Q: A phenylalanine sits beside a proline on a loop of the target. What protein is this, and what binder faces it?

A: The target is an SMI1/KNR4 family protein from Chitinophagaceae, possibly just one domain, and the binder is a 78-residue minibinder. Every structure and change in binding here is predicted, not measured.

Q: The target reads: MIKTKNEFGILSETELVDFEIANQLKLPDDYRKFLLEYNGGEPIPNRNESPDTIITYILGMHNGDYYASMYKHIDMFKKRLPLSSFPIATDPFGNLFLMSVHPDGFGYIYFWDHEGETEYQDGHYVDNCYFVAYSFTDFINNLK

The starting binder reads: MSKASEYSPKEFDKLLRYLRELFPDYEVSVTYLPEEKKWEISARDEEGFVRIAYFPRDVEIANIFEGLNKLVIELSKR

In silico complex, binder last:
């Protein structure tokens, strides 16, 4: 699991359910638990090996500092990400770790290469996305 | 590559592009000053007001993000 400070607010179950309703999605249980307990933060350890990068922040559902806010990144990357995915973590270069809520890979974590960006039409694997992990828990536990 | 001093010029260009997307209403910069051996960060608002901060050569990248966000907040409270 992950542990770091949460300086930007605790997420209530009501707020999380409202997000799920507004976006017509359900979050995996392990990620729900992380959001309700930590609502983002700096992971320790923080290195993802494949692709090789460091994670600066696990994003949280809050309106605090921009670099740590899931809402800010959803807005910044609106219509730029594969369908049925949303940002859960960042590296220093604006690359994203995305969680899919598509049935064909529910809860899977992908790396989205900011510099390789292309337009997405079908919302699935494209040239700038790379599989990372089968779940949020695996993603966090595999950090070095 | 948690420290700014370890980044190549190409990597630094990627960092700056991301920072500009984070703060689209501000002109932001991150520059290493080799004579002073320190990093200078700055943000300028639409009215031309500027805030600046400095960090040592071995600054962590996370501190640069936090620092720029703080400068933007200071400008927004004018």
């Amino acid at each position: 699991m992950i542990k770091t400070k949460n300086e930007f607010g605790i997420l209530s179950e009501t707020e999380l359910v409202d997000f799920e309703i507004a976006n017509q999605l359900k979050l995996p249980d392990d990620y729900r638990k992380f959001l309700l307990e930590y609502n983002g933060g700096e992971p320790i350890p923080n290195r993802n090996e494949s692709p090789d990068t460091i994670i600066t922040y696990i994003l949280g559902m809050h309106n605090g500092d921009y670099y740590a806010s899931m809402y800010k990144h959803i807005d910044m990357f609106k219509k730029r990400l594969p369908l049925s995915s949303f940002p859960i973590a960042t590296d220093p270069f604006g690359n994203l770790f995305l969680m899919s809520v598509h049935p064909d890979g529910f809860g899977y974590i992908y790396f989205w290469d900011h510099e390789g960006e292309t337009e997405y039409q079908d919302g699935h694997y494209v040239d700038n996305c790379y599989f990372v992990a089968y779940s949020f828990t695996d993603f966090i536990n595999n950090l070095k | 590559m948690s420290k700014a001093s370890e980044y190549s010029p190409k990597e630094f260009d990627k960092l700056l592009r991301y920072l500009r997307e984070l703060f689209p209403d501000y002109e932001v910069s991150v520059t290493y000053l080799p004579e002073e051996k320190k990093w200078e960060i700055s943000a300028r608002d639409e009215e031309g007001f500027v805030r600046i901060a400095y960090f040592p050569r071995d600054v962590e990248i996370a501190n640069i993000f936090e620092g720029l966000n703080k400068l933007v907040i200071e400008l927004s409270k004018r």

Suppose p.Glu11Trp + p.Leu15Ile + p.Ile61Arg enters the binder. What happens?

A: Binder Glu11 touches target Phe93, while Leu15 and Ile61 rest on target Pro92. Binding would likely weaken greatly. The binder shifts, Trp11 finds no steady partner, Ile15 grazes Phe93, and Arg61 pairs with target Asp52. That salt bridge apparently cannot replace the lost packing.

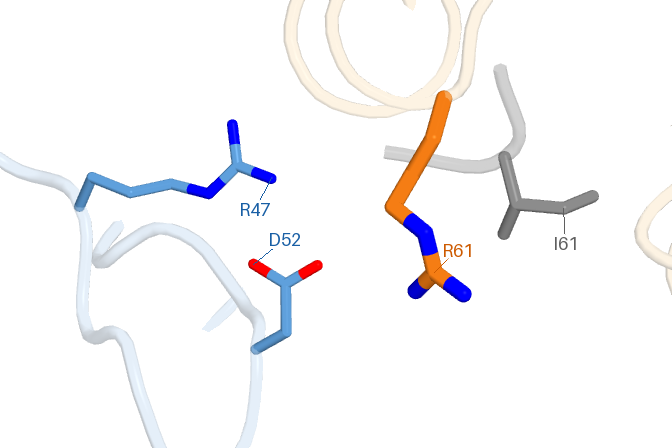
Binder p.Ile61Arg near target Arg47 and Asp52, the old binder laid onto the new pose, with old side chain gray, new orange and target residues blue. Each close-up shows one of several predicted models, with close polar atoms joined by dashes; the text follows the consensus of the predictions, so the two can differ.

Q: Could p.Lys14Ser + p.Leu22Asp + p.Asn69Met tighten the hold?

A: Lys14 touches target Phe93 and Glu115, Leu22 nestles against target Tyr66, Tyr67 and Met76, and Asn69 hydrogen-bonds to target Asp65. The predicted hold is far looser, with no reliable placement. Putting a charge into Leu22's greasy patch is a plausible cause.

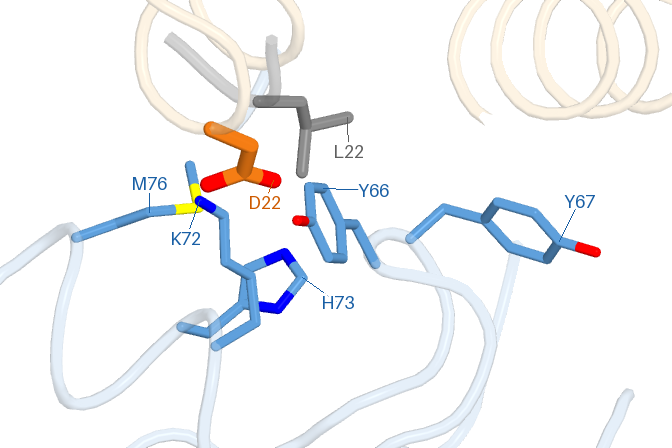
Binder p.Leu22Asp on the earlier pose, near target Tyr66, Tyr67 and Met76.

Q: What does p.Leu15Phe + p.Phe23Tyr + p.Ala62Thr do to the complex?

A: Leu15 meets target Pro92, Phe23 meets target Tyr66, and Ala62's backbone bonds to target Tyr57. The mutant is predicted to strengthen it and becomes the baseline, the best design so far. Phe15 now lies against target Phe93, Tyr23 keeps Tyr66, and Thr62 packs against Tyr57. Fuller contact with these rings may help, though the credit cannot be divided.

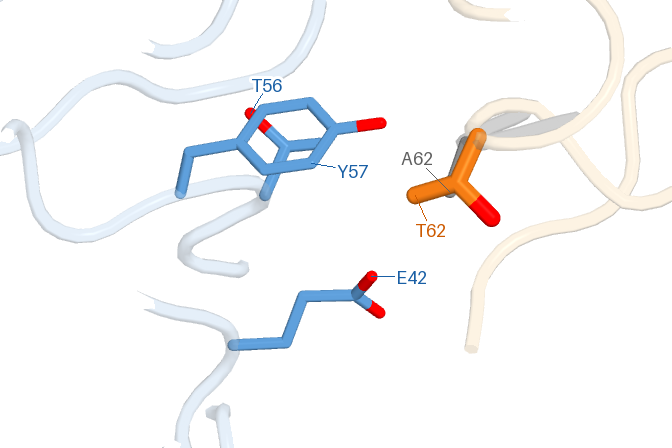
Binder p.Ala62Thr near target Thr56 and Tyr57.

Q: Suppose the new baseline takes p.Phe65Ala + p.Lys70Glu + p.Ile73Val?

A: Phe65 spans target Tyr57, Tyr67 and Pro92; Lys70 has no steady partner, and Ile73 brushes target Asp65. Binding would probably be much weaker. Ala65 hardly reaches Tyr67 and the other two make no lasting contact, suggesting that a hollow is left unfilled.

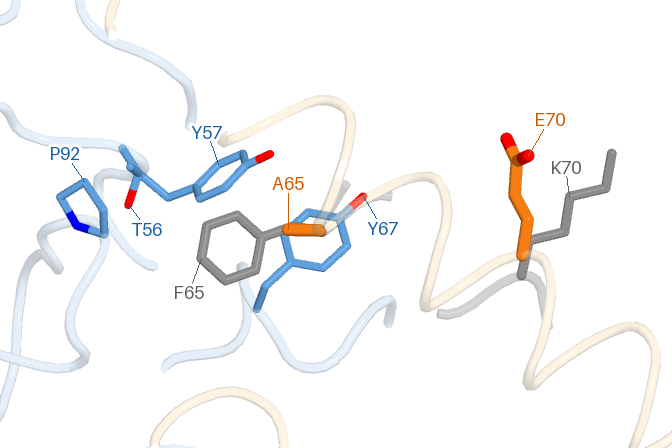
Binder p.Phe65Ala + p.Lys70Glu, with target Tyr57, Tyr67 and Pro92.

Q: Could p.Met1Gly + p.Lys14Arg give a tighter hold?

A: Met1 has no steady partner, and Lys14 lies along target Phe93 and Glu115. Yes, the modelled hold is tighter, and this becomes the baseline. Gly1 grazes target Ile54, binder Arg17 gains target His114, and Arg14 keeps its packing while adding a salt bridge to Glu115. Arginine's long stem and charged tip plausibly suit a ring beside an acid.

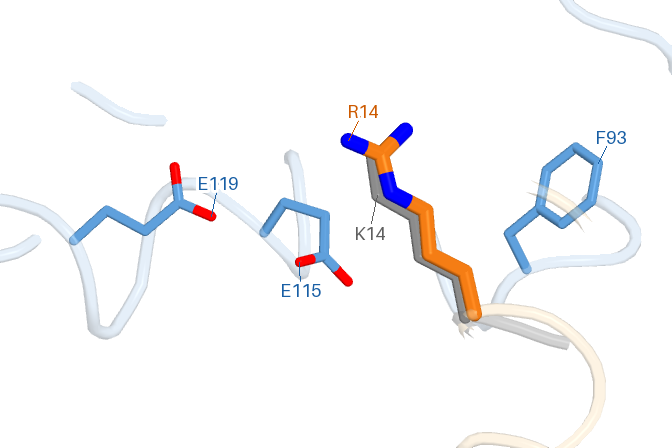
Binder p.Lys14Arg near target Phe93 and Glu115.

Q: What does p.Arg14Met + p.Glu21Tyr + p.Glu66Trp do to its strength?

A: Arg14 bridges to target Glu115, Glu21 hydrogen-bonds to target His114, and Glu66 touches target Tyr67 near the like-charged Glu42. The prediction is a weaker complex. The binder moves, Tyr21 reaches target Tyr66 and Met76, and Trp66 spreads onto target Tyr57. Met14 packs without the bridge, so the added bulk may not repay the lost polar bonds.

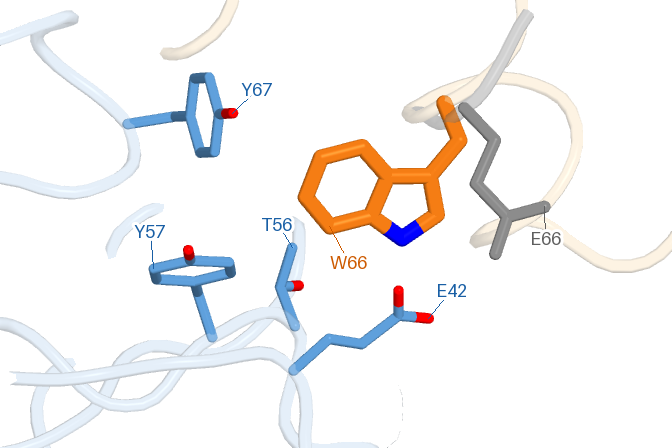
Binder p.Glu66Trp near target Glu42, Tyr57 and Tyr67, the old binder laid onto the new pose.

Q: Suppose we consider p.Gly1Met + p.Tyr23Ala + p.Phe65Arg?

A: Gly1 skims target Ile54, Tyr23 leans on target Tyr66, and Phe65 occupies the hollow by target Tyr67. Binding would likely fall sharply, and no dependable pose emerges. Removing both rings and crowding a charge into the hollow could explain it.

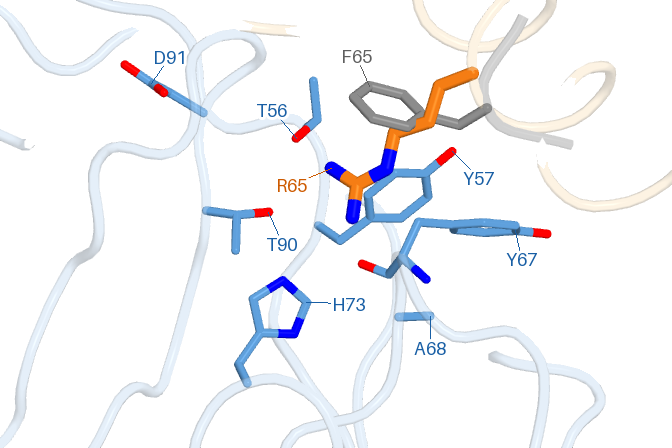
Binder p.Phe65Arg on the earlier pose, near target Tyr57 and Tyr67.

Q: Could p.Phe65Ile + p.Asn69Asp improve the grip?

A: Phe65 touches target Tyr57, Tyr67 and Pro92, and Asn69 bonds to target Asp65. No, a looser grip is expected. Ile65 keeps the tyrosines but loses the proline, while Asp69 trades the hydrogen bond for probable repulsion from Asp65.

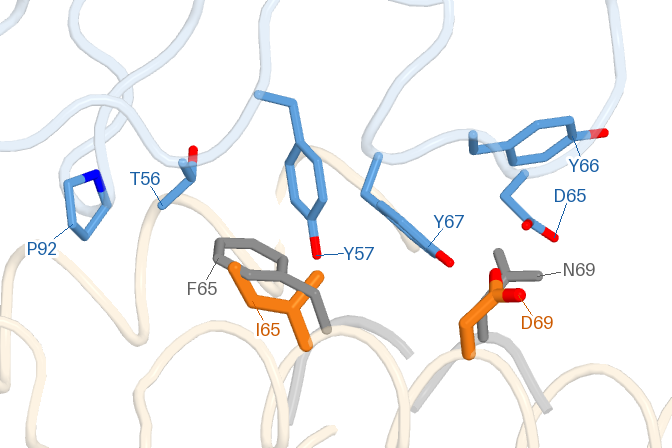
Binder p.Phe65Ile + p.Asn69Asp near target Asp65, Tyr57 and Tyr67.

Q: What is the effect of p.Arg14Leu + p.Phe15Trp?

A: Both old residues touch target Phe93, and Arg14 also pairs with target Glu115. The computed complex is far weaker. Both replacements still meet Phe93, but the salt bridge goes and binder Tyr18 leaves target His73. Tryptophan may be too bulky, though the contacts hardly explain so large a drop.

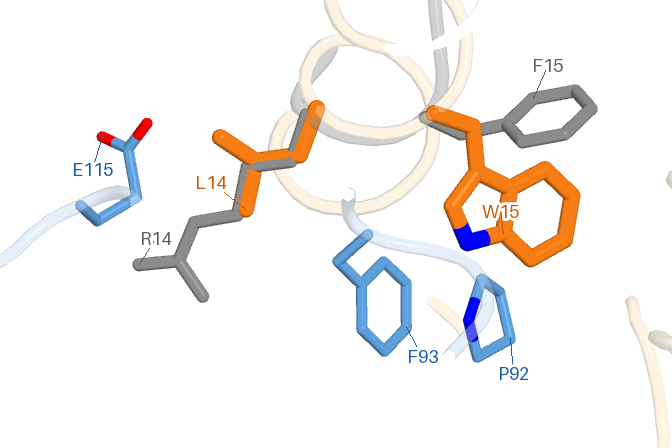
Binder p.Arg14Leu + p.Phe15Trp near target Phe93 and Glu115.

Q: Suppose p.Gly1Asn + p.Glu11Asp + p.Glu21Pro is introduced?

A: Gly1, Glu11 and Glu21 meet target Ile54, Phe93 and His114, respectively. Binding would probably weaken drastically, leaving the placement uncertain. Proline cannot make Glu21's hydrogen bond and may distort the binder's first helix.

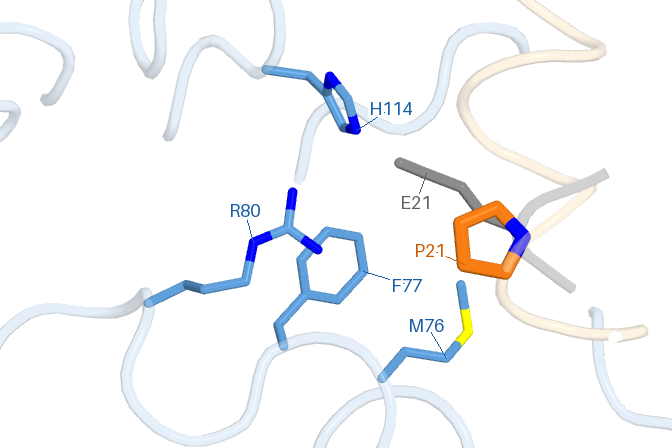
Binder p.Glu21Pro on the earlier pose, near target Arg80 and His114.

Q: Could p.Ser2Asn + p.Glu66Arg make the hold firmer?

A: Ser2 brushes target Ile54, and Glu66 sits near target Glu42. No, the predicted hold stays similar, so the baseline stands. Asn2 settles against Ile54 and Arg66 pairs with Glu42, but binder Arg14 loses its bridge to target Glu115, perhaps cancelling the gain.

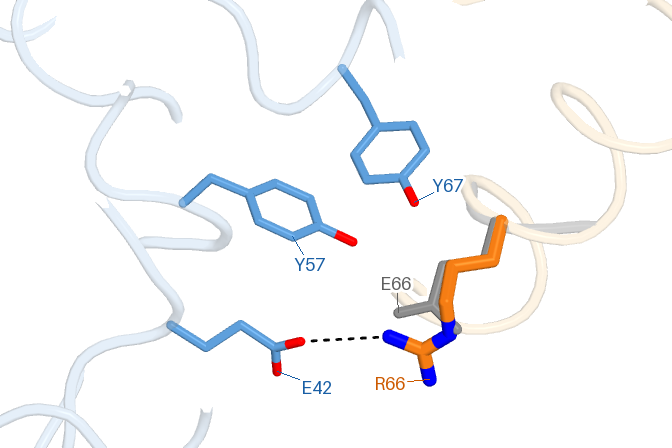
Binder p.Glu66Arg near target Glu42 and Tyr67.

Q: What does p.Ser2Asn + p.Phe65Ile do to the complex?

A: Ser2 skims target Ile54, and Phe65 lies among target Tyr57, Tyr67 and Pro92. Nothing notable is predicted, and neither mutation is kept. Asn2 meets Ile54, and Ile65 retains both tyrosines. A ring at 65 thus seems dispensable, which points to p.Asn69Asp in the earlier isoleucine mutant, unless Asn2 compensates here.

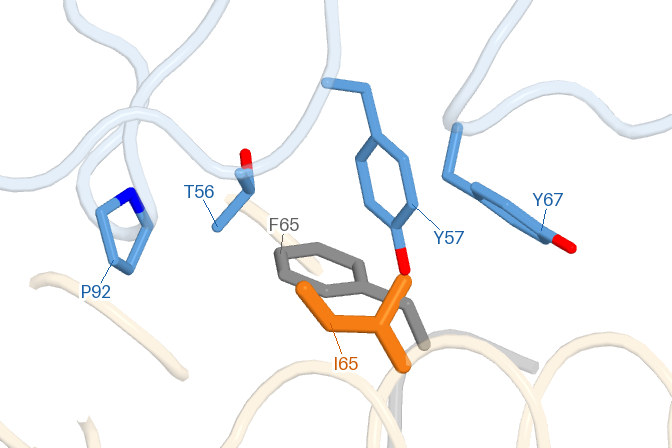
Binder p.Phe65Ile near target Tyr57, Tyr67 and Pro92.

Q: Suppose the binder carries p.Glu11Arg + p.Phe15Tyr?

A: Glu11 and Phe15 both rest on target Phe93. Binding would likely be far weaker. Arg11 bridges to target Glu115 and Tyr15 adds target Pro92, but the binder shifts, pulling its Arg14 off Phe93 and its Arg17 off target His114. The new contacts seem to displace better ones.

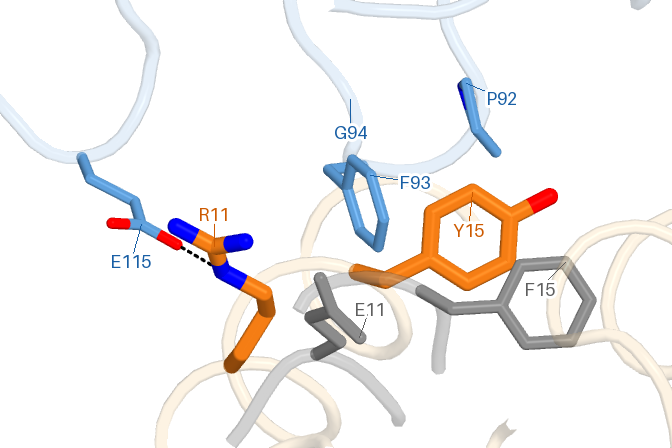
Binder p.Glu11Arg + p.Phe15Tyr near target Pro92, Phe93 and Glu115.

Q: Could p.Arg17Ala + p.Ile61Thr + p.Phe65Trp tighten it?

A: Arg17 engages target His114 and Glu115, while Ile61 and Phe65 share target Pro92. No, the expected hold is much looser, without a trustworthy pose. Alanine removes Arg17's polar bonds and tryptophan may overfill the hollow, but the effects cannot be separated.

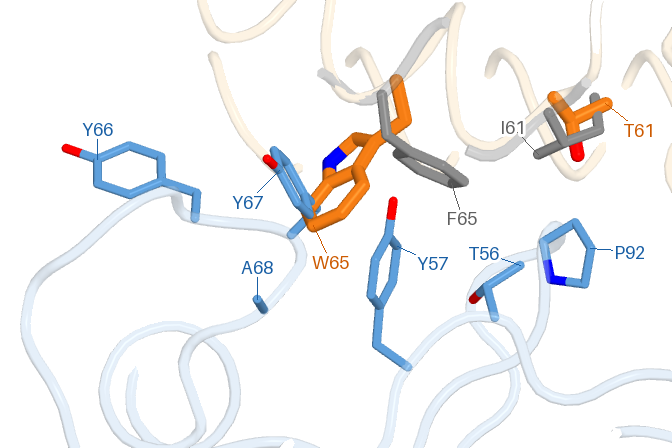
Binder p.Ile61Thr + p.Phe65Trp on the earlier pose, near target Tyr67 and Pro92.

Q: What does p.Arg17Asp + p.Phe65Tyr do?

A: Arg17 holds target His114 and Glu115, and Phe65 sits between target Tyr57 and Tyr67. The modelled complex weakens greatly. Tyr65 keeps the tyrosines and bonds to the backbone of target Pro92, but Asp17 loses contact and binder Arg14's salt bridge breaks. An acid facing Glu115 is the likelier cause.

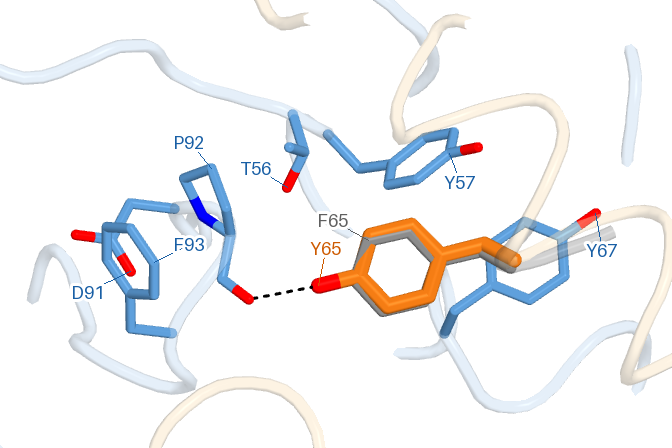
Binder p.Phe65Tyr near target Tyr57, Tyr67 and Pro92.

Q: Suppose p.Pro24Arg + p.Phe65Met goes in?

A: Pro24 grazes target Lys72, and Phe65 reaches target Tyr57, Tyr67 and Pro92. Binding would probably weaken. Arg24 pairs with target Asp75 but approaches the positive Lys72, and Met65 keeps only Tyr57. Repulsion and thinner packing may both contribute.

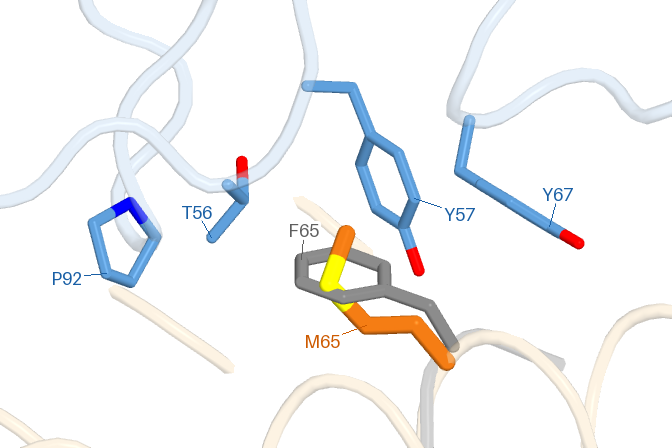
Binder p.Phe65Met near target Tyr57, Tyr67 and Pro92.

Q: Could p.Gly1Ala + p.Arg14Phe + p.Leu22Arg strengthen the hold?

A: Gly1 brushes target Ile54, Arg14 pairs with target Glu115, and Leu22 fits against target Tyr66, Tyr67 and Met76. No, a far looser hold is predicted, with no convincing placement. Position 22 may tolerate neither charge, though both mutants charged there also lose the basic residue at 14.

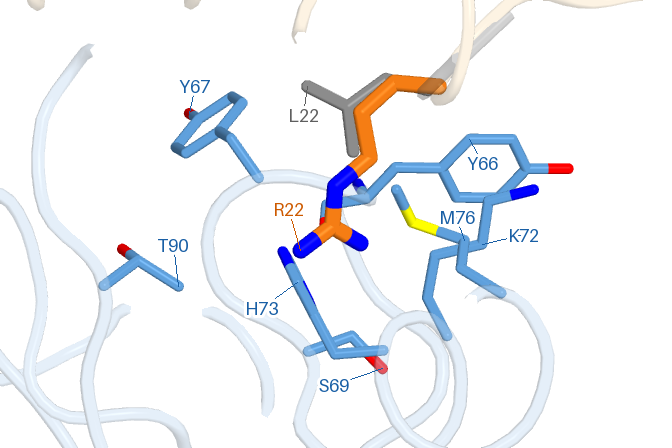
Binder p.Leu22Arg on the earlier pose, near target Tyr66, Lys72 and Met76.

Q: What does p.Glu21Asp + p.Phe65Leu + p.Glu66Leu do to its strength?

A: Glu21 bonds to target His114, while Phe65 and Glu66 touch target Tyr67. It weakens in the prediction. Both leucines keep Tyr67, but Leu65 loses target Tyr57 and Pro92. Asp21 seems too short for His114, which binder Arg17 also releases.

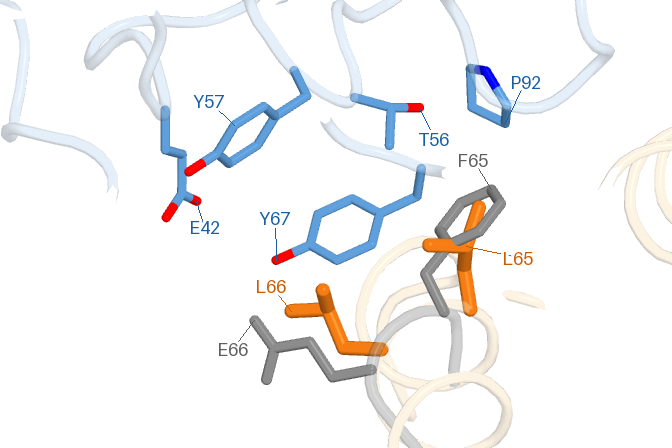
Binder p.Phe65Leu + p.Glu66Leu near target Glu42, Tyr57 and Tyr67.

Q: Which design comes out best overall?

A: The one with p.Met1Gly + p.Lys14Arg + p.Leu15Phe + p.Phe23Tyr + p.Ala62Thr, predicted to bind better than the start through a confidently modelled interface: GSKASEYSPKEFDRFLRYLRELYPDYEVSVTYLPEEKKWEISARDEEGFVRIAYFPRDVEITNIFEGLNKLVIELSKR

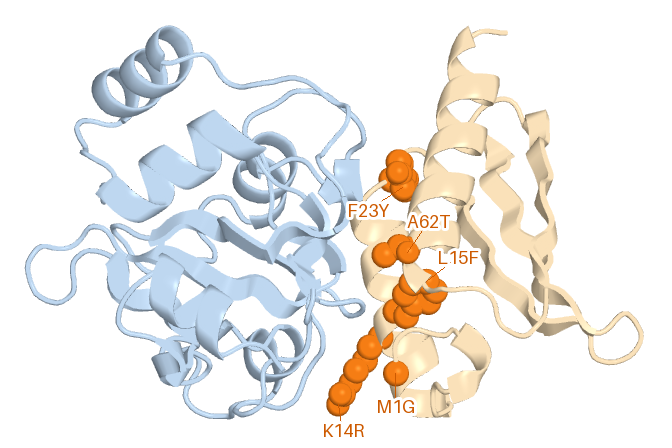
The whole final complex, target pale blue and binder pale orange, with side chains that differ from the start as orange spheres.

Q: What does this target want from a binder?

A: The predictions favor covering target Pro92 and Phe93 with binder Phe15, the never-mutated Tyr18, and Ile61. They favor leucine at 22 and a ring at 23 against target Tyr66, threonine at 62 against target Tyr57, and phenylalanine, or perhaps isoleucine, at 65 between target Tyr57 and Tyr67. Around that core, binder Arg14 and Arg17 pair with target Glu115, Glu21 reaches target His114, and neutral Asn69 bonds to target Asp65.

Since every mutant combines mutations, single-position lessons remain inferences. The predictions disfavor charges at 22 or 65, acids at 17 or 69, alanine at 65, proline within the first helix, and larger side chains at 11 and 15 that may crowd the Phe93 loop.